User: The target is a TonB C-terminal domain-containing protein.
Target sequence: MTKKLLFTLALVFTVSLTVAQEEWGDVDKNKVTMRELPPVWPGCEASSGDPTAMNKCFTTMLSKHIAKNFKYPAEAYKNNDQGRVIVDFVINTEGKVEIVSTSGGSEALQAEARRNILQIPQMKPGMLAGKPKAISYKVPFTFKTGK
Starting binder sequence: QRRRRRRRRRVRVLHIDIDLNEETLKLNKEIEKLVEKLEKIEEEGEEGEEGEELKEELEKELDEAIEEFFEKGGLNGDWEWVEEEEEEEEEEEN

The predicted pose of the binder on its target:
């Protein structure tokens, strides 16, 4: 006595997930200028996200740094050695200062300007499109003895 | 013959004018002395509440002297964007 059972049951649950796609809108054909962010000097963190405030804080801190660390070379002052020294430097992608060049004035004045700039502390580097970028600066120092 | 090409770059320029007349020289020397005192405290490693209190007082005096140095015109700073033209050298082979 043989029973023949043919039984095939296929039940497929299909779950349709509706994925909302955001369409990219038309991009204005006008140029999109990517904004760079300046380096963040220690103590300037509160200005983050506002490039204008960040730049102002940086330049304020740089001016204070220069005033705090400035030493008119004694022989240069005695001899009324005056002039304009230009220091070109960068705050590199690691936030460290690097001198590119120094020019103008006497060697004594150049050495002081260079020494002062080299004491700039390491800081958060500048950014372009969310990536660290070296930011270039030029600082003309005008040395006057008031005599 | 070299051909030169000009490009415009934006460079941040901070103009620093340092003017040491009799008054601002005195302030500059005062600042120098305060910095030296602070450096000595850090090198000698004075610790405790009295050492920290002295450091805070000297830091306040330093800030005041720096502010007066700016006010008397010992240092002035103006920031600007300057467009600089860079000359590029091109080599030509004839």
């Amino acid at each position: 006595m043989t029973k023949k059972l043919l039984f095939t049951l296929a039940l497929v649950f299909t779950v349709s997930l509706t994925v909302a796609q955001e369409e990219w809108g038309d991009v204005d054909k006008n140029k999109v200028t990517m904004r760079e962010l300046p380096p963040v000097w220690p103590g300037c963190e509160a200005s983050s996200g506002d490039p204008t405030a960040m730049n102002k804080c940086f330049t304020t801190m740089l001016s204070k740094h220069i005033a705090k660390n400035f030493k008119y070379p004694a022989e240069a002052y005695k001899n009324n050695d005056q002039g304009r020294v230009i220091v070109d430097f960068v705050i590199n992608t690691e936030g460290k200062v690097e001198i590119v060049s120094t020019s103008g004035g006497s060697e004594a004045l150049q050495a002081e300007a260079r020494r002062n700039i080299l004491q700039i502390p390491q800081m958060k580097p500048g950014m372009l499109a969310g990536k660290p970028k070296a930011i270039s600066y030029k600082v003309p120092f005008t040395f006057k003895t008031g005599k | 013959q070299r051909r030169r090409r000009r490009r415009r770059r934006r460079v941040r320029v901070l103009h620093i004018d340092i003017d040491l007349n009799e008054e601002t020289l005195k302030l500059n020397k005062e600042i120098e002395k305060l910095v030296e005192k602070l450096e000595k405290i850090e090198e000698e490693g004075e610790e405790g509440e009295e050492g920290e209190e002295l450091k805070e007082e000297l830091e306040k005096e330093l800030d005041e002297a720096i502010e007066e140095f700016f006010e008397k015109g010992g240092l002035n700073g103006d920031w600007e964007w300057v467009e600089e033209e860079e000359e590029e050298e091109e080599e030509e082979e004839n």

Expert: All structures and binding effects discussed here are computed, not measured.

User: How does editing the binder's Ile18 to Met alter its interaction with the target?

Expert: The predicted interaction is diminished. Ile18, on the binder's first strand, rests against the target's Phe70 and forms backbone hydrogen bonds with its Thr142 and Lys144. Met keeps these and also reaches target Phe141, so the contacts don't explain the loss. The starting design remains the running best.

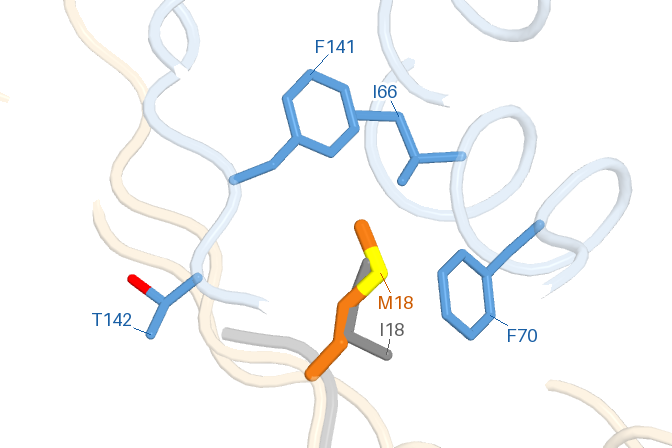
Ile18 to Met, with the old side chain gray, the new one orange, and target Ile66, Phe70, Phe141 and Thr142 blue. These views use one predicted model apiece and draw its polar contacts as dashes; the text goes by what most predictions agree on, which may be fewer bonds.

User: Do Leu25 to Arg and Phe69 to Arg together weaken the interaction?

Expert: Yes, the prediction is far weaker, with no reliable bound arrangement. Leu25, on the binder's first helix, lay against target Tyr77, and Phe69, on its second, against target Ala67. Charges probably suit these hydrophobic contacts poorly, though neither edit can be blamed alone.

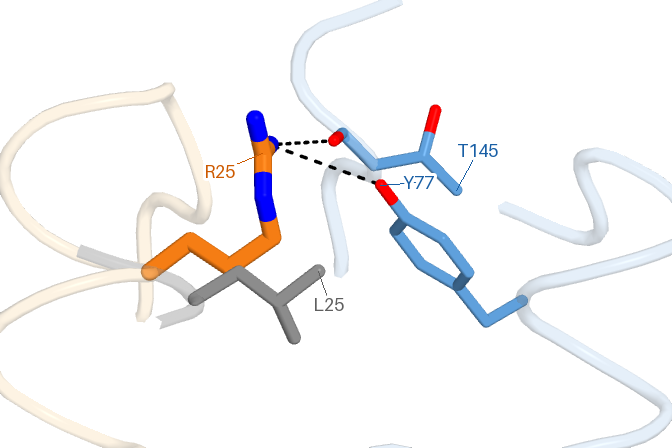
Leu25 to Arg, with target Tyr77 and Thr145.

User: How do Leu20 to Met and Gly77 to Leu alter recognition of the target?

Expert: Predicted recognition improves. In the loop after the binder's first strand, Met20 keeps leucine's contacts with target Phe70, Tyr72 and Tyr77. On the second strand, Leu77 meets target Ser63, where glycine made no lasting contact. Binder Ile18 also picks up target Phe143, and binder Glu32 forms a salt bridge with target Lys71. Fuller packing may explain the gain. Both edits enter the running best.

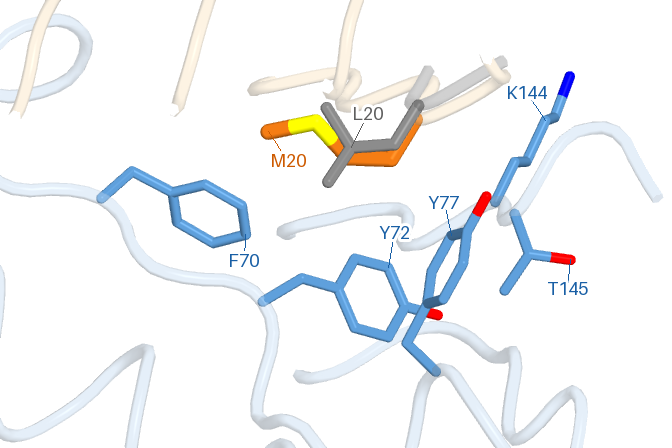
Leu20 to Met, with target Phe70, Tyr72, Tyr77, Lys144 and Thr145.

User: Does Val35 to Leu strengthen binding?

Expert: No, predicted binding gets weaker. Either residue on the binder's first helix touches target Lys68, but binder Ile66 loses target Ala67, and binder Trp79 loses a hydrogen bond to target Thr59. The longer side chain may nudge the binder out of place.

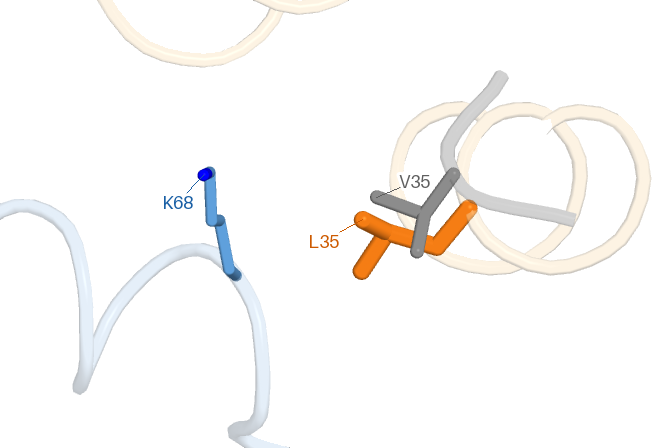
Val35 to Leu, with target Lys68.

User: Does a design with Val35 to Glu and Phe69 to Trp gain or lose affinity?

Expert: It loses a great deal of predicted affinity. Glu35 adds a salt bridge to target Lys68, and Trp69 extends from target Ala67 to target Phe70. Yet binder Met20 loses its backbone hydrogen bond to target Tyr77, and binder Arg12 changes partners. The larger residues may shift the interface enough to outweigh their new contacts.

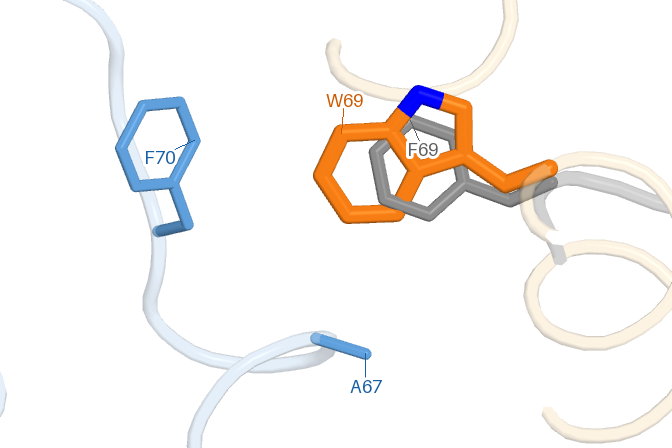
Phe69 to Trp, with target Ala67 and Phe70.

User: Would Asp19 to Gln with Met20 to Glu damage the interface?

Expert: Yes, binding is expected to suffer badly. Gln19, ending the binder's first strand, stays against target Lys144 and adds a hydrogen bond to the backbone of target Thr145. Glu20 gains a backbone bond to target Gly146, but loses target Phe70 and the hydrogen bond to target Tyr77. Binder Leu25 and Phe69 also lose their contacts. A carboxylate among aromatic rings is a plausible cause, though the edits come together.

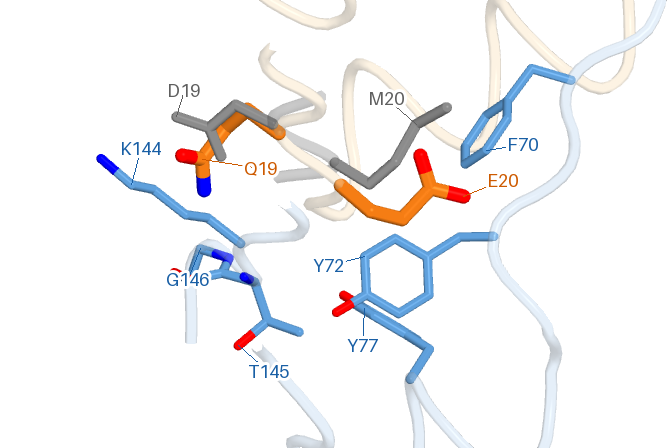
Met20 to Glu and Asp19 to Gln, with target Phe70, Tyr72, Tyr77 and Lys144.

User: State how Leu77 to Arg alters the interaction.

Expert: The modelled interaction is diminished. Leucine sat against target Ser63, which arginine only grazes. Binder Ile18 also loses target Phe143, and binder Trp79 loses target Phe58. A compact nonpolar side chain seems to fit this target helix better than a long, charged one.

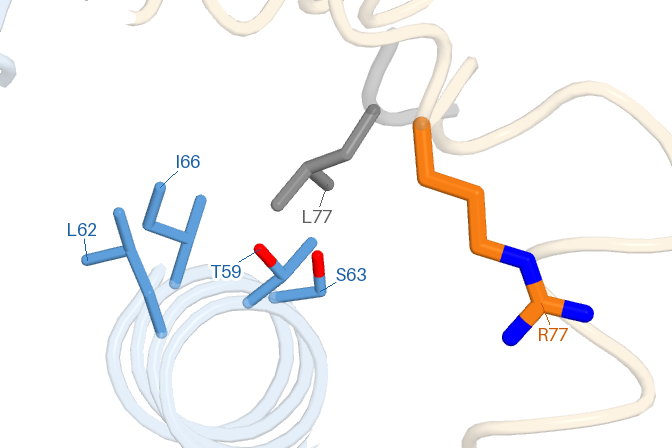
Leu77 to Arg, with target Thr59, Leu62, Ser63 and Ile66.

User: Does Ile18 to Gly weaken the interaction?

Expert: Yes, the predicted interaction is much weaker. Packing against target Phe70 and Phe143 disappears, and the backbone bonds to target Thr142 and Lys144 fade to slight contact. Glycine removes the side chain and probably loosens the strand. Since Met also fared worse, isoleucine's branched, strand-favoring shape may matter.

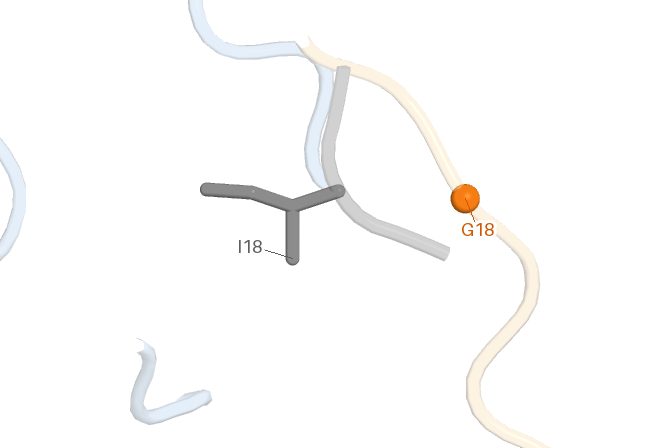
Ile18 to Gly, with the old binder laid onto the new pose and no target residue close enough to draw.

User: How do Leu75 to Val and Glu84 to Lys change recognition?

Expert: Predicted recognition worsens. Both sit on the binder's second strand. The shorter Val75 keeps target Ile66 but no longer reaches target Ala67. Glu84 only brushed target Lys138 here, and Lys84 makes no stable contact. Lost packing or a less favorable charge could be responsible.

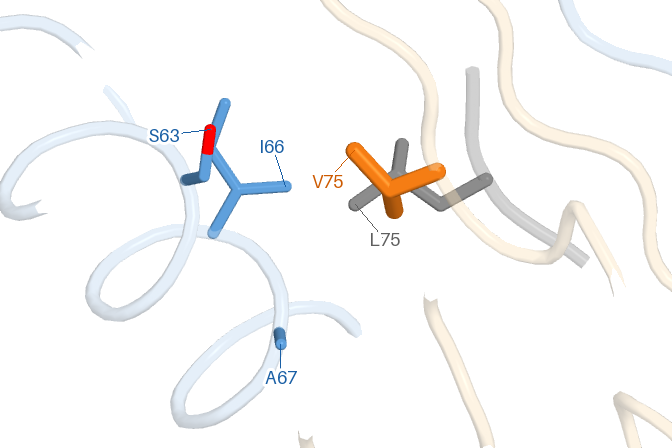
Leu75 to Val, with target Ser63, Ile66 and Ala67.

User: Do Asn21 to Asp and Phe69 to Tyr strengthen binding?

Expert: No, computed binding gets weaker. Binder loop residue 21 skims target Tyr77, Thr145 and Gly146 either way, and Tyr69 still lies against target Ala67. Binder Trp79 loses its hydrogen bond to target Thr59, but the contacts offer no clear cause.

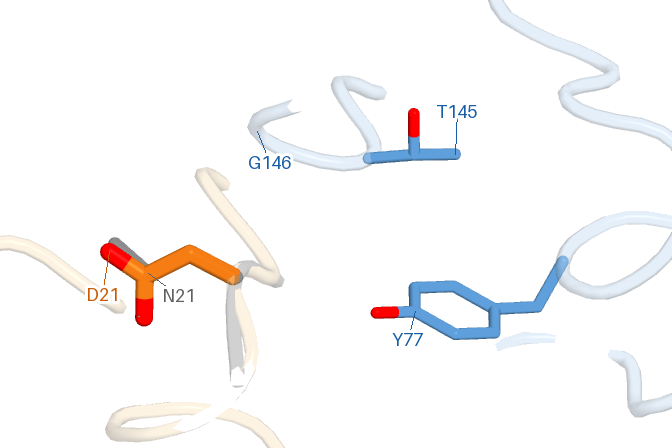
Asn21 to Asp, with target Tyr77, Thr145 and Gly146.

User: With Glu22 to Lys and Leu62 to Ala, does the binder gain or lose affinity?

Expert: Neither; predicted affinity is about unchanged. Glu22, on the binder's first helix, had only a glancing contact with target Tyr77, as did Leu62, on its second, with target Lys68. Both contacts vanish, suggesting they contribute little. The running best stays as it is.

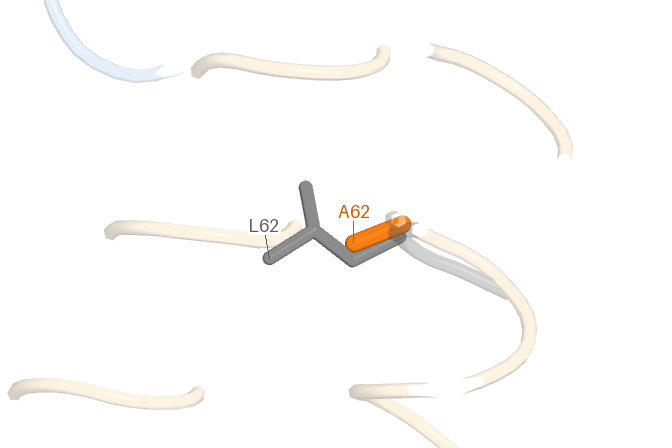
Leu62 to Ala, with the old binder laid onto the new pose and no target residue close enough to draw.

User: Can you tell me whether Ile16 to Phe with Phe69 to Tyr damages the interface?

Expert: Yes, binding is predicted to suffer. On the binder's first strand, Phe16 keeps isoleucine's contacts with target Ile66, Val139 and Phe141 and adds target Leu62 and Ser63. However, binder Leu14 loses target Leu62, so the ring may crowd out its neighbor. Tyr69 keeps target Ala67, but it has now appeared in two poorer designs and could also be the cause.

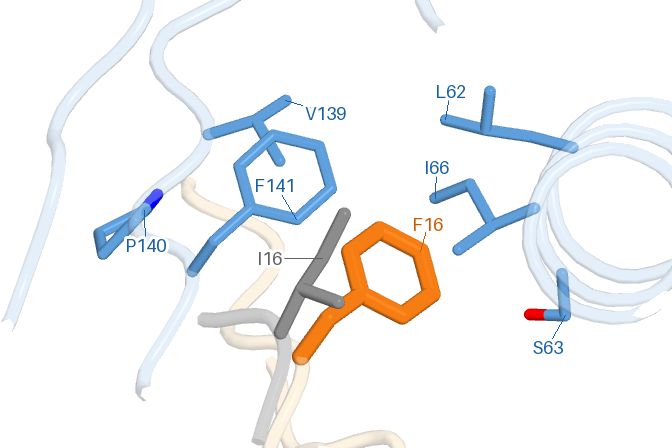
Ile16 to Phe, with target Leu62, Ser63, Ile66, Val139 and Phe141.

User: What does Leu14 to Phe do to the interaction?

Expert: The predicted interaction is enhanced. Leucine, on the binder's first strand, packed only against target Leu62. Phenylalanine also reaches target Phe58, Thr59, Tyr137 and Val139, keeping the backbone bond to target Lys138. The ring apparently fills a largely hydrophobic space between the target's helix and strand. Binder Arg12 gains a hydrogen bond to target Thr59, while binder Trp79 loses target Phe58 and Thr59. This becomes the running best.

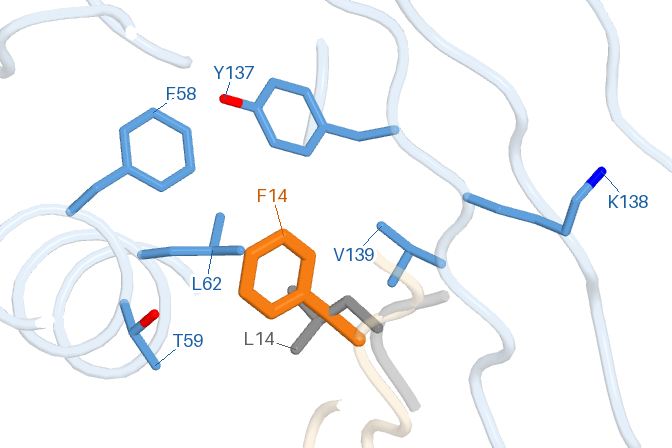
Leu14 to Phe, with target Phe58, Thr59, Leu62, Tyr137 and Val139.

User: Do Phe69 to Leu and Glu84 to Asp weaken the interaction?

Expert: No, the modelled interaction is essentially unaffected. Leu69 makes only light contact with target Ala67, though binder Ile66 regains that residue. The shorter Asp84 drops the salt bridge that Glu84 makes with target Lys138 in the running best. Neither the ring nor the bridge seems essential, and neither edit is kept.

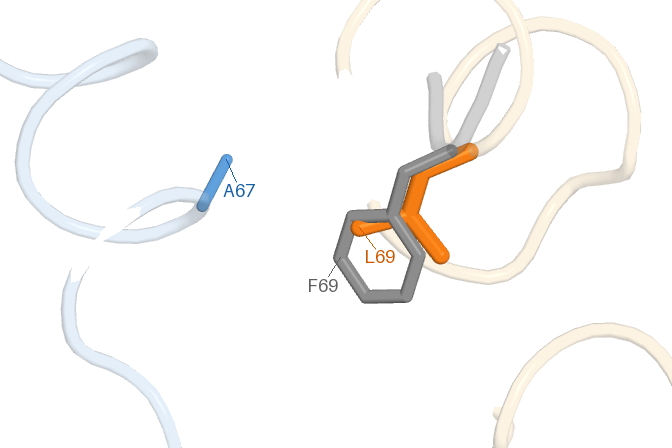
Phe69 to Leu, with target Ala67.

User: How do Arg12 to Asn and Phe14 to Met affect recognition?

Expert: Recognition is predicted to worsen. Arg12, on the binder's first strand, hydrogen-bonded to target Asn55 and Thr59 and lay against target Tyr137, whereas the short Asn12 merely brushes target Lys138. Met14 keeps target Leu62 and Val139 but gives up Phe58, Thr59 and Tyr137. Either loss could matter.

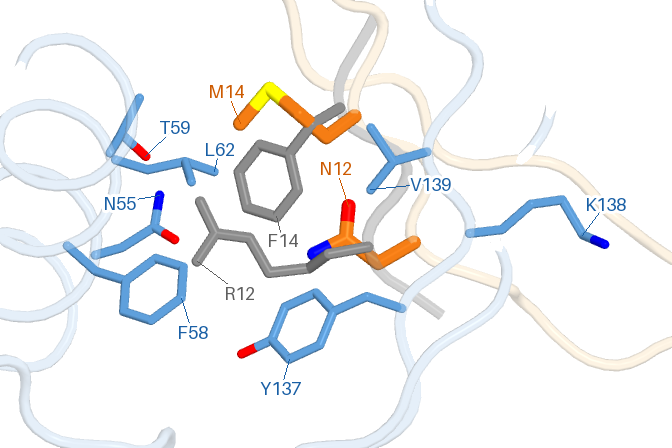
Phe14 to Met and Arg12 to Asn, with target Asn55, Phe58, Thr59, Leu62, Tyr137 and Val139.

User: Does Asp19 to Gln alone strengthen binding?

Expert: No, predicted binding stays about the same, and the edit is not kept. Both residues sit at the fringe of target Lys144, Thr145 and Gly146, and binder Met20 loses its hydrogen bond to target Tyr77 at little apparent cost. This points to Glu20 as the problem in the earlier pairing, although that design lacked Phe14.

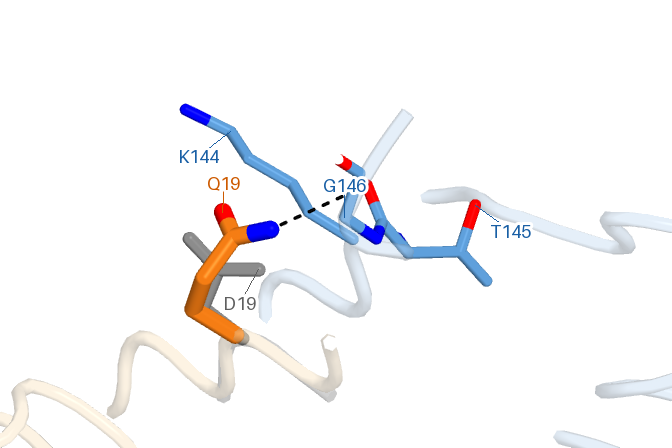
Asp19 to Gln, with the old binder laid onto the new pose and target Lys144, Thr145 and Gly146.

User: Which design is best overall?

Expert: The one carrying Leu14 to Phe, Leu20 to Met and Gly77 to Leu. It is predicted to bind far better than the start, with a confidently modelled interface.
Final sequence: QRRRRRRRRRVRVFHIDIDMNEETLKLNKEIEKLVEKLEKIEEEGEEGEEGEELKEELEKELDEAIEEFFEKGGLNLDWEWVEEEEEEEEEEEN

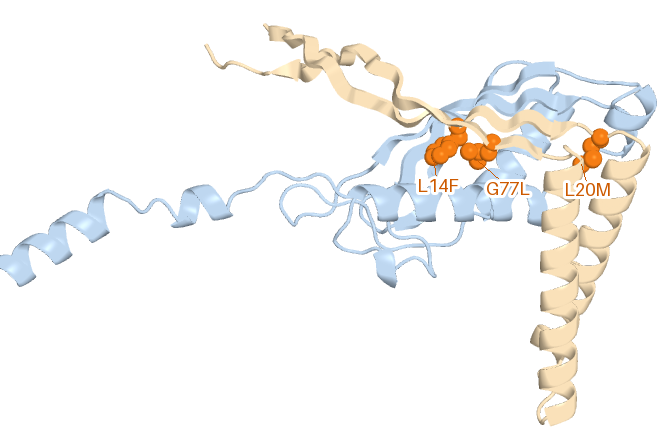
The final complex, with the target pale blue, the binder pale orange and the changed side chains as orange spheres.

User: What does this target want from a binder?

Expert: The predictions favor a strand whose backbone pairs with target Lys138 through Lys144, carrying well-fitted hydrophobic side chains. On the binder, that means an aromatic ring at 14, branched isoleucine at 18 and probably 16, and a nonpolar residue such as Met at 20, among target Phe70, Tyr72 and Tyr77. The long reach of binder Arg12 may help too.

Against the target's helix, they favor leucine at binder position 77 and probably 75, a small valine at 35, and Phe or Leu at 69. Binder positions 19, 22 and 62 appear tolerant, and the salt bridge from 84 looks dispensable.

They argue against glycine at binder position 18 and arginine at 77. From paired edits, they more tentatively discourage charges at 20, 25 and 69, and Tyr or Trp at 69. Extra contacts alone are a poor guide, since several designs add them and still lose predicted affinity.